How does a small helical protein grip a surface that is part oily and part polar? The site on this DRBM domain-containing protein from Agaricomycetes mixes tyrosine rings and aliphatic side chains with charges of both signs and exposed backbone. A binder has to cover the nonpolar parts while giving the polar groups either a partner or access to water.

The target sequence is: MSQPSGYKMELNNYLQIRFRSTASLSWVYERVGPDHALQWTAIAYINNIEYGRGTNSQKGAAAEIAAYQTLVALSTSTS

The starting minibinder, 66 residues long, is: SEIEEILSGMSPKELLRLIFEIIIALEEGGGNGENDKDLRELLEILQRILREKEEKEQAAAAEAQQ

The predicted pose of the binder on its target:
């Protein structure tokens, strides 16, 4: 079934609202594992620094995990 | 407090949404000093709760692996 997360949307929204651009954010996707058990690793970079990554059988879910880690890192860097 | 217990029951997604809304409001909001103090206090509480949830999640994951 679908995974109700929306972290990638939240990340895009935050960057757009605070910095008026998502240009600092980039994504890399890698296929890992054998063909019949393929996994996806998604990696999120902000200004070319890795902020989060996730692995899942679904590419979108991998991106959600990476986005979540990125948001957590951003939430603690504002001290 | 009852407020902190309610916040601790919220999901990480809900906590993050509140945290970032407060950060944005503090940066963009026209500097009503009294509101800013309450917002900063709430922000610190939310950040602490999220950090505690993340530390517990990582500790549990580490113990489950070995």
């Amino acid at each position: 079934m679908s995974q109700p997360s929306g972290y990638k949307m939240e990340l895009n929204n935050y960057l757009q609202i605070r910095f008026r651009s998502t240009a600092s954010l980039s994504w890399v996707y890698e296929r890992v594992g054998p063909d019949h058990a393929l996994q996806w690793t998604a990696i999120a970079y902000i200004n070319n620094i890795e902020y989060g990554r996730g692995t899942n059988s679904q590419k979108g879910a991998a991106a959600e995990i990476a986005a979540y880690q990125t948001l957590v890192a951003l939430s603690t860097s504002t001290s | 407090s009852e407020i902190e217990e309610i916040l601790s029951g919220m999901s990480p997604k809900e906590l993050l949404r509140l945290i970032f809304e407060i950060i944005i409001a503090l940066e963009e909001g026209g500097g009503n000093g009294e509101n800013d103090k309450d917002l900063r206090e709430l922000l610190e509480i939310l950040q602490r709760i999220l950090r505690e949830k993340e530390e517990k999640e990582q500790a549990a994951a580490a113990e489950a692996q070995q």

All structures and binding changes here are computed, not measured in a laboratory. Each round mutates the incumbent, the best design so far, and only an improvement replaces it. Mutations are always in the binder, and target residues are identified as such.

The first round combines P12->F and I23->Y in helix 2, where P12 rests on target Y68 and I23 on target T78. Is the variant at least as good as the incumbent? No, its predicted binding falls far short. No reliable complex emerges, so crowding by the new rings is only a guess, and neither mutation can be singled out.

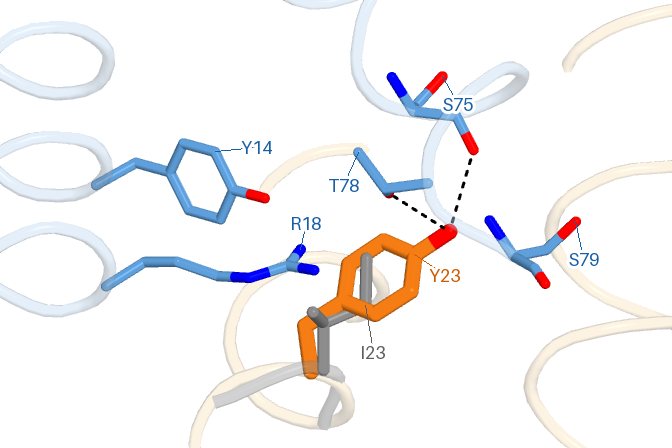
I23->Y is shown with the old side chain in gray, the new one in orange, and target Y14, R18, S75, T78 and S79 in blue. Dashes in these pictures mark polar contacts in a single prediction; the text counts only contacts that most of the models share.

A61->N changes a helix 3 residue with no lasting contact with the target. Is the result a stronger binder, a weaker one, or no change? The prediction is essentially no change. Asparagine finds no steady partner either, which probably explains why.

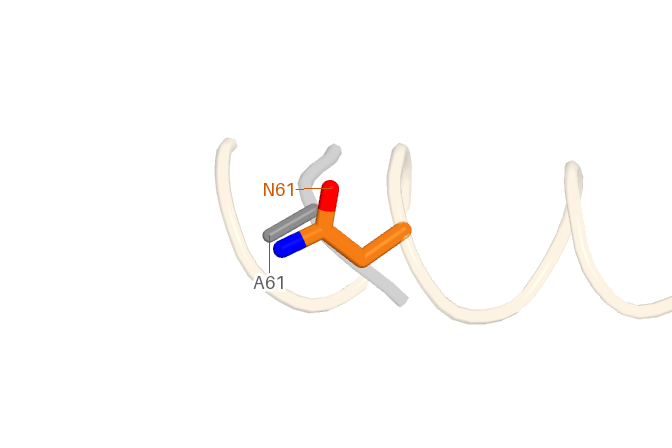
A61->N is shown, with no target residue near enough to draw.

L16->Y replaces a helix 2 leucine nestled against target Y68, L71 and V72. Does it enhance binding? No, predicted binding drops sharply, and the binder cannot be placed with confidence. Tyrosine's polar hydroxyl and extra reach may suit this oily patch poorly.

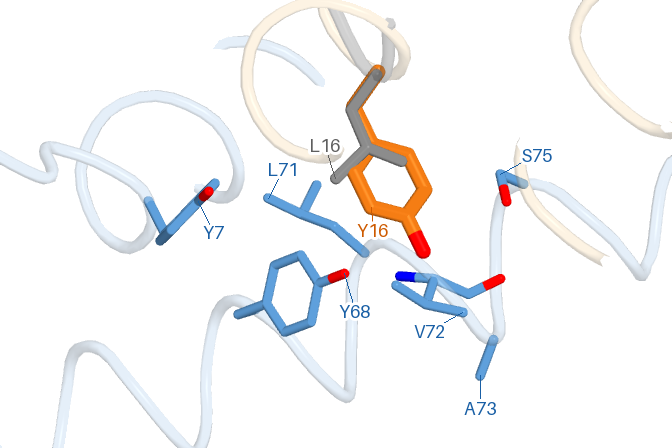
L16->Y is overlaid on the incumbent's pose, beside target Y7, Y68, L71 and V72.

K13->Q and L16->M come together. In helix 2, K13 hydrogen-bonds to the backbone of target S5 and leans on target Y7, while L16 meets target Y68, L71 and V72. Would this be a step backward? Yes, modelled binding worsens greatly, leaving no dependable pose. Losing the hydrogen bond, leucine's branched shape, or both could be responsible.

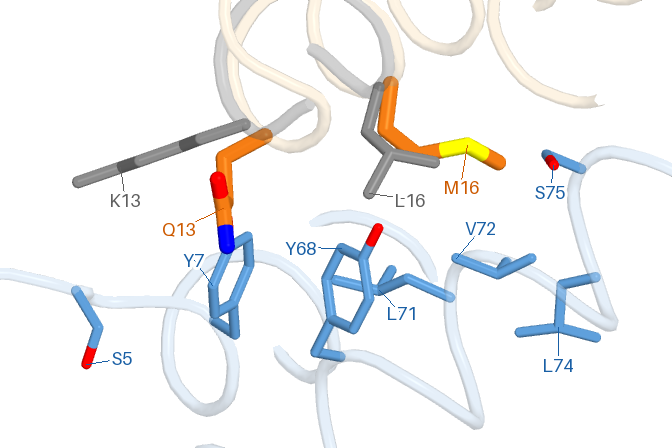
L16->M and K13->Q are overlaid on the incumbent's pose, near target S5, Y7, Y68, L71 and V72.

L16->A shortens the same leucine that lies against target Y68, L71 and V72. Does it clear the bar set by the incumbent? No, it is predicted to miss by a wide margin, and its placement is uncertain. A methyl group probably leaves too much of the patch uncovered.

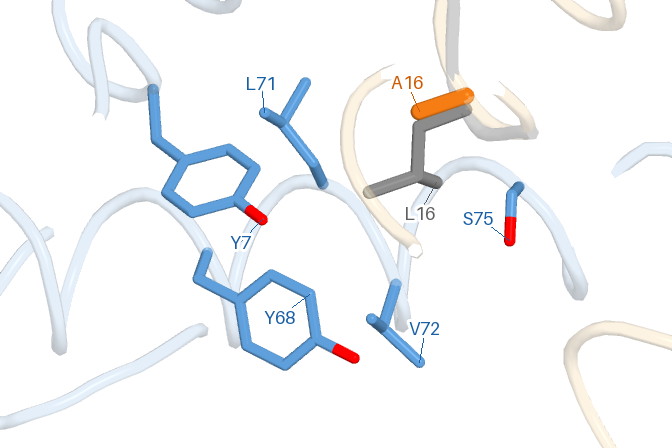
L16->A is overlaid on the incumbent's pose, facing target Y7, Y68, L71 and V72.

Q47->S alters a helix 3 glutamine that hydrogen-bonds to the backbone of target S75. Stronger, weaker or unchanged? The computed binding is weaker. Serine keeps no steady contact, apparently being too short to bridge the gap.

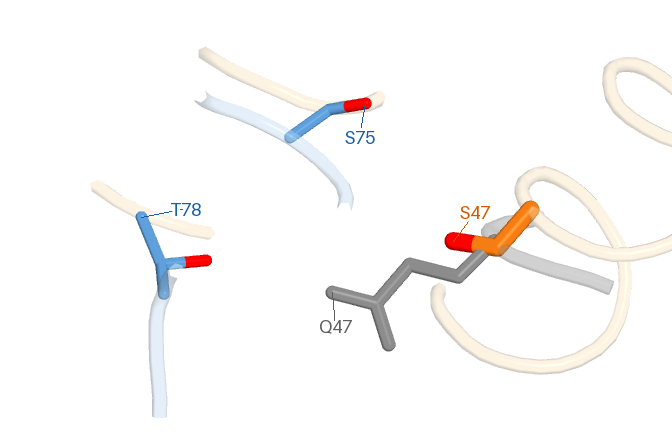
Q47->S is shown with target S75 and T78.

I23->W puts tryptophan where isoleucine touches target T78. Does this improve the binder's hold? No, it reduces predicted binding. The ring only grazes target R18, S75 and S79, suggesting that its bulk finds no snug place here.

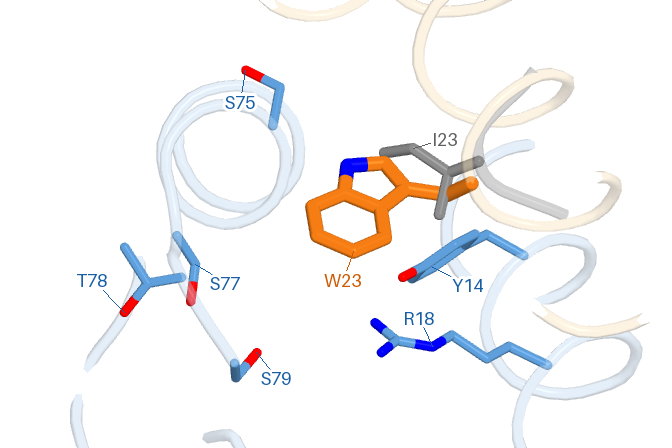
I23->W is shown among target R18, S75, T78 and S79.

K13->Q and Q47->P replace the lysine that contacts target S5 and Y7 and the glutamine bonded to the backbone of target S75. Does the design lose ground? Yes, binding is expected to worsen. Q13 still touches target Y7, but both backbone bonds disappear, P47 has no stable partner, and binder P12 leaves target Y68. The lost bonds are a plausible cause, and proline may also disturb helix 3.

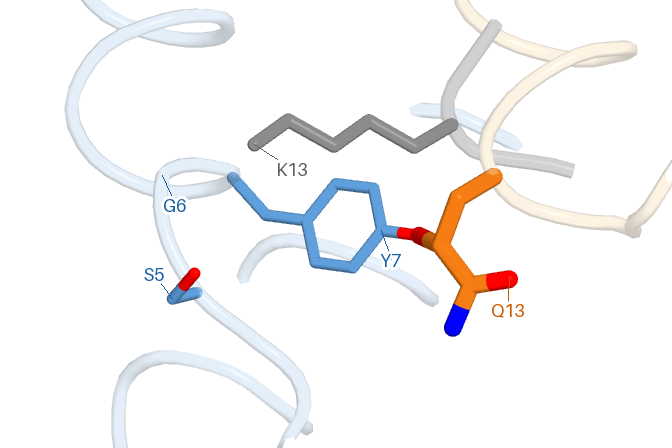
K13->Q is shown beside target S5, G6 and Y7.

I23->K introduces a charge at the position touching target T78. Does the variant measure up to the incumbent? Yes, it roughly matches it in predicted binding, so the incumbent stays. K23 brushes target L74, S75 and S77, and binder K13 gains contact with target E10. Flexible lysine seems to fit more easily than tryptophan, and the contact with target T78 looks dispensable.

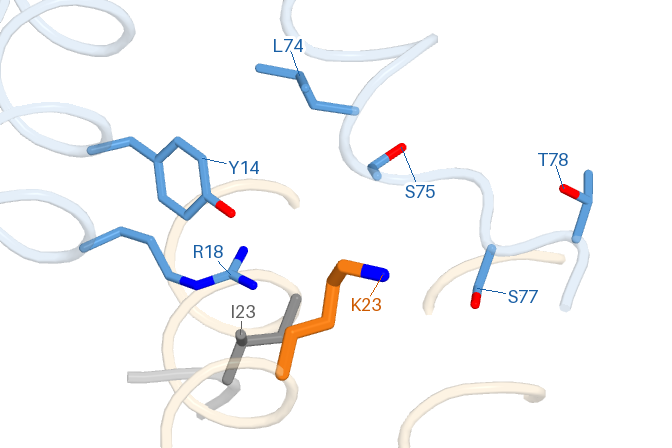
I23->K is shown near target L74, S75, S77 and T78.

R17->E and F20->L both lie in helix 2. R17 forms a salt bridge with target E10, and F20 sits against target Y14, L71, L74 and S75. Is this binder stronger, weaker or the same? It is predicted to be weaker. E17 puts a negative charge beside target E10, while L20 reaches only target Y14 and L71. Repulsion and reduced packing may both contribute.

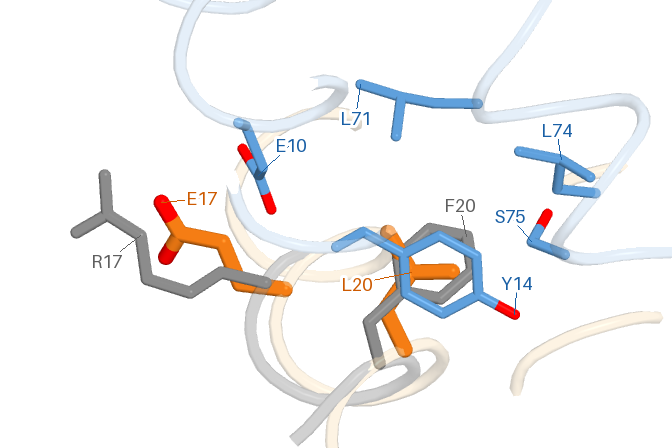
F20->L and R17->E are shown with target E10, Y14, L71, L74 and S75.

K13->M and I24->D replace the lysine at target S5 and Y7 and a helix 2 isoleucine resting on target Y14 and I17. Do they enhance binding? No, computed binding declines. M13 lies along target G6, Y7 and E10 without the backbone bond, and D24 makes no lasting contact. Aspartate is a likely misfit against nonpolar side chains, though the pair does not isolate its effect.

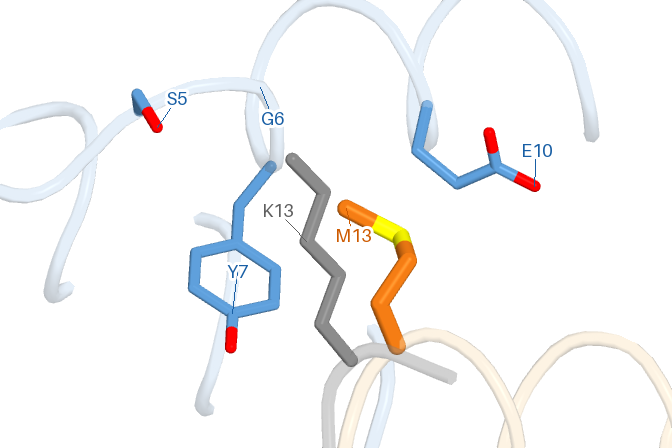
K13->M is shown beside target S5, G6, Y7 and E10.

K13->Q, R17->M, F20->L and L50->T arrive at once. K13 contacts target S5 and Y7, R17 pairs with target E10, F20 covers the patch around target Y14 and L71, and L50 in helix 3 skims target S75. Is this a setback? Yes, a large one for predicted binding. There is no trustworthy pose to explain it, although disturbing several helix 2 contacts together is a reasonable suspect.

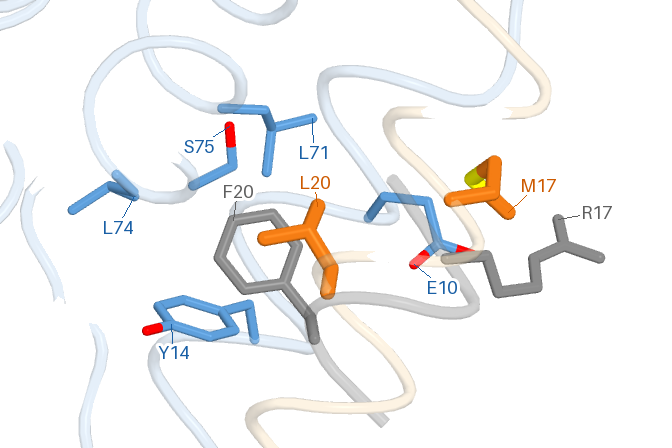
F20->L and R17->M are shown with target E10, Y14, L71, L74 and S75.

E54->A trims a helix 3 glutamate that hydrogen-bonds to target Y68 and presses against that ring and target V72. Is the variant at least the incumbent's equal? Yes, it surpasses it in predicted binding and becomes the incumbent. A54 keeps both packing partners, and binder E57 takes over the hydrogen bond. Binder Q47 gains contact with target T76, while binder I23 loses target T78. Alanine may let the helix settle without burying a charge.

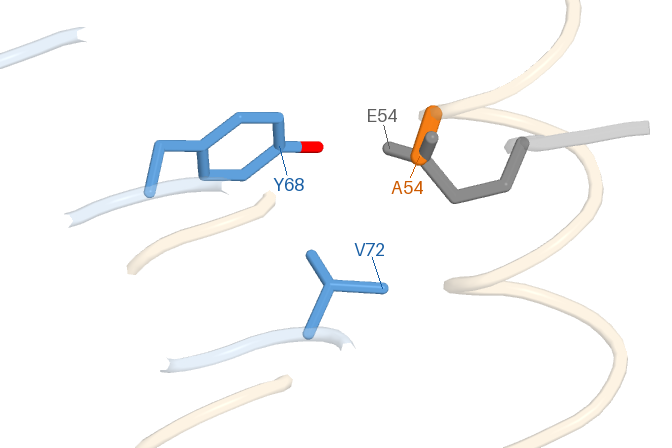
E54->A is shown against target Y68 and V72.

Next come E27->K, L50->Q, A54->K and E57->D. E27 in helix 2 forms a salt bridge with target R18, L50 and A54 touch target V72, and target Y68 both meets A54 and hydrogen-bonds to E57. Stronger, weaker or no different? The modelled binding is far weaker. K27 lies against the like-charged target R18, Q50 makes only glancing contacts, K54 and D57 lose target Y68, and binder Q47 slips off target T76. Repulsion and a loosened helix 3 could share the blame.

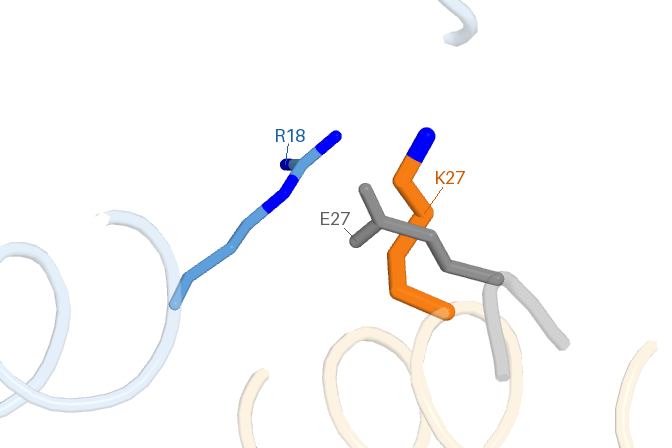
E27->K is shown next to target R18.

Q65->N shortens a residue near the end of helix 3 that has no steady target partner. Does it strengthen binding? No, predicted binding is about the same, and the mutation is dropped. N65 also stays out of the interface, and binder A54 loses contact with target Y68 at no evident cost.

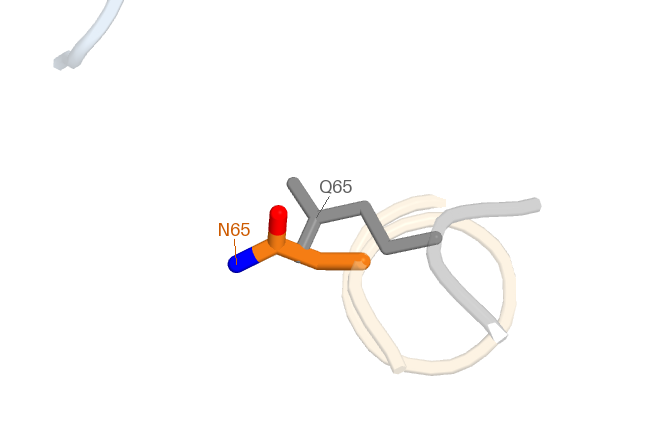
Q65->N is shown, with no target residue within drawing range.

K13->M, I23->K, D38->V and Q65->N are combined. In the incumbent, K13 bonds to the backbone of target S5, I23 lightly brushes target Y14, R18 and S75, and D38 and Q65 in helix 3 lack steady target contacts. Would this be a step backward? No, it is a predicted step forward, and all four mutations are kept. M13 spreads over target G6, Y7 and E10, and K23 hydrogen-bonds to the backbone of target L74 and S77, while V38 and N65 remain unengaged. The new contacts may explain the gain, but no single mutation earns the credit, and I23->K alone makes little difference in the starting design.

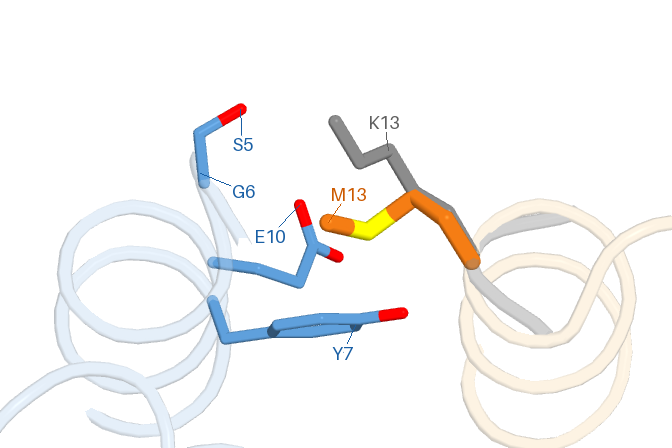
K13->M is shown with target S5, G6, Y7 and E10.

L16->F and E27->M replace the leucine now touching target Y7, Y68 and L71 and the glutamate paired with target R18. Does this variant clear the incumbent's bar? Yes, it exceeds it in computed binding, and both mutations carry forward. F16 keeps leucine's partners and adds target V72, while M27 lies against target R18 without a salt bridge. Phenylalanine may fill the patch without the burden of tyrosine's hydroxyl, though the surrounding design has changed since that round and M27 may also contribute.

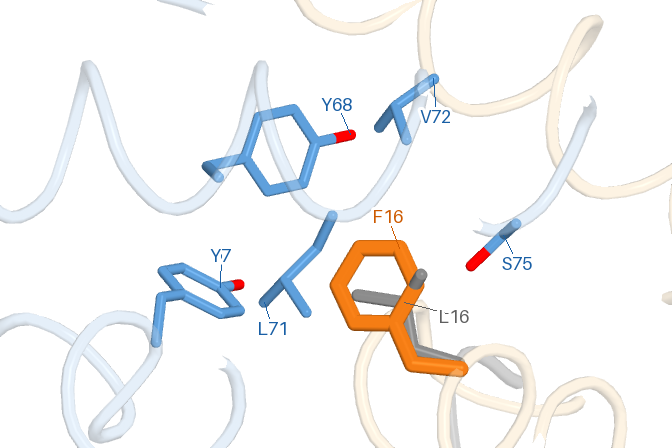
L16->F is shown among target Y7, Y68, L71 and V72.

F16->L, F20->V, K23->P and E57->A are made together. The two rings cover the surface around target L71, K23 hydrogen-bonds to target L74 and S77, and E57 bonds to target Y68. Is the binder stronger, weaker or unchanged? It is predicted to be far weaker, with no credible bound arrangement, and the incumbent stays. Smaller nonpolar side chains, lost hydrogen bonds and a proline within helix 2 could each play a part.

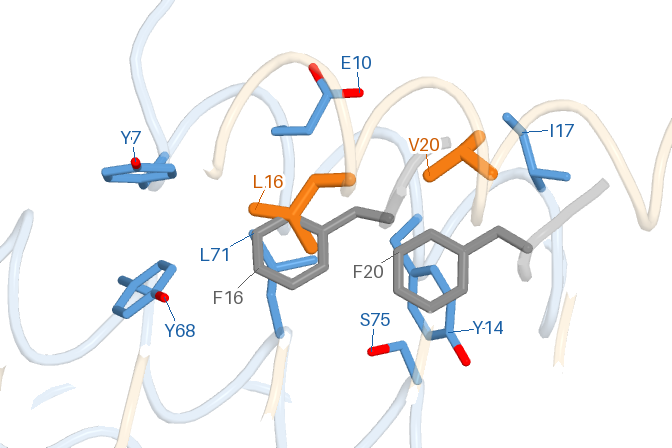
F16->L and F20->V are shown with target Y7, Y14, Y68, L71 and S75.

The best design overall carries K13->M, L16->F, I23->K, E27->M, D38->V, E54->A and Q65->N. Its interface is modelled with confidence, and its predicted binding is far better than that of the starting design.

Its sequence is: SEIEEILSGMSPMELFRLIFEIKIALMEGGGNGENDKVLRELLEILQRILREKAEKEQAAAAEANQ

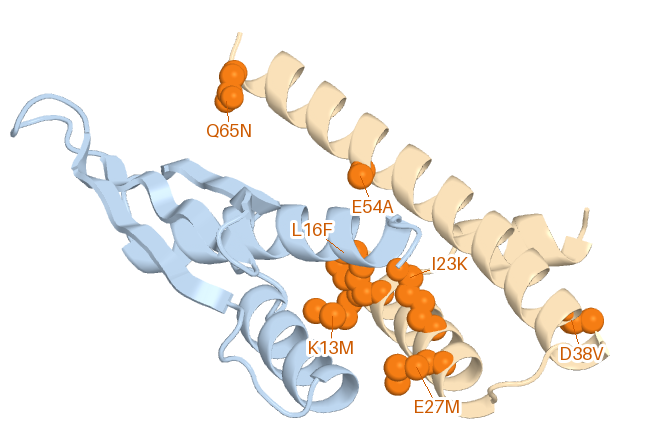
The whole final complex is shown with the target in pale blue, the binder in pale orange, and the side chains that differ from the start as orange spheres.

For this target, the predictions favor a nonpolar face on helix 2, centered on binder F16 and F20 over target Y7, Y14, Y68, L71, V72 and L74. Binder P12, M13, I19, I24 and M27 extend that face, although the methionines and F16 appear only in combination with other mutations. On helix 3, they favor a small, uncharged residue at position 54 against target V72, with binder L50 on target T76.

Around this center, the favored design uses polar side chains long enough to reach their partners. Binder R17 pairs with target E10, binder K23, Q47 and R51 bond to the target backbone from L74 to S77, and binder E57 bonds to target Y68. The predictions argue against alanine or tyrosine at binder position 16, tryptophan at 23 and serine at 47. With less certainty, because the evidence comes from combined mutations, they also discourage shrinking F20, placing aspartate at 24, putting proline inside the contacting helices, and facing target E10 or R18 with a like charge.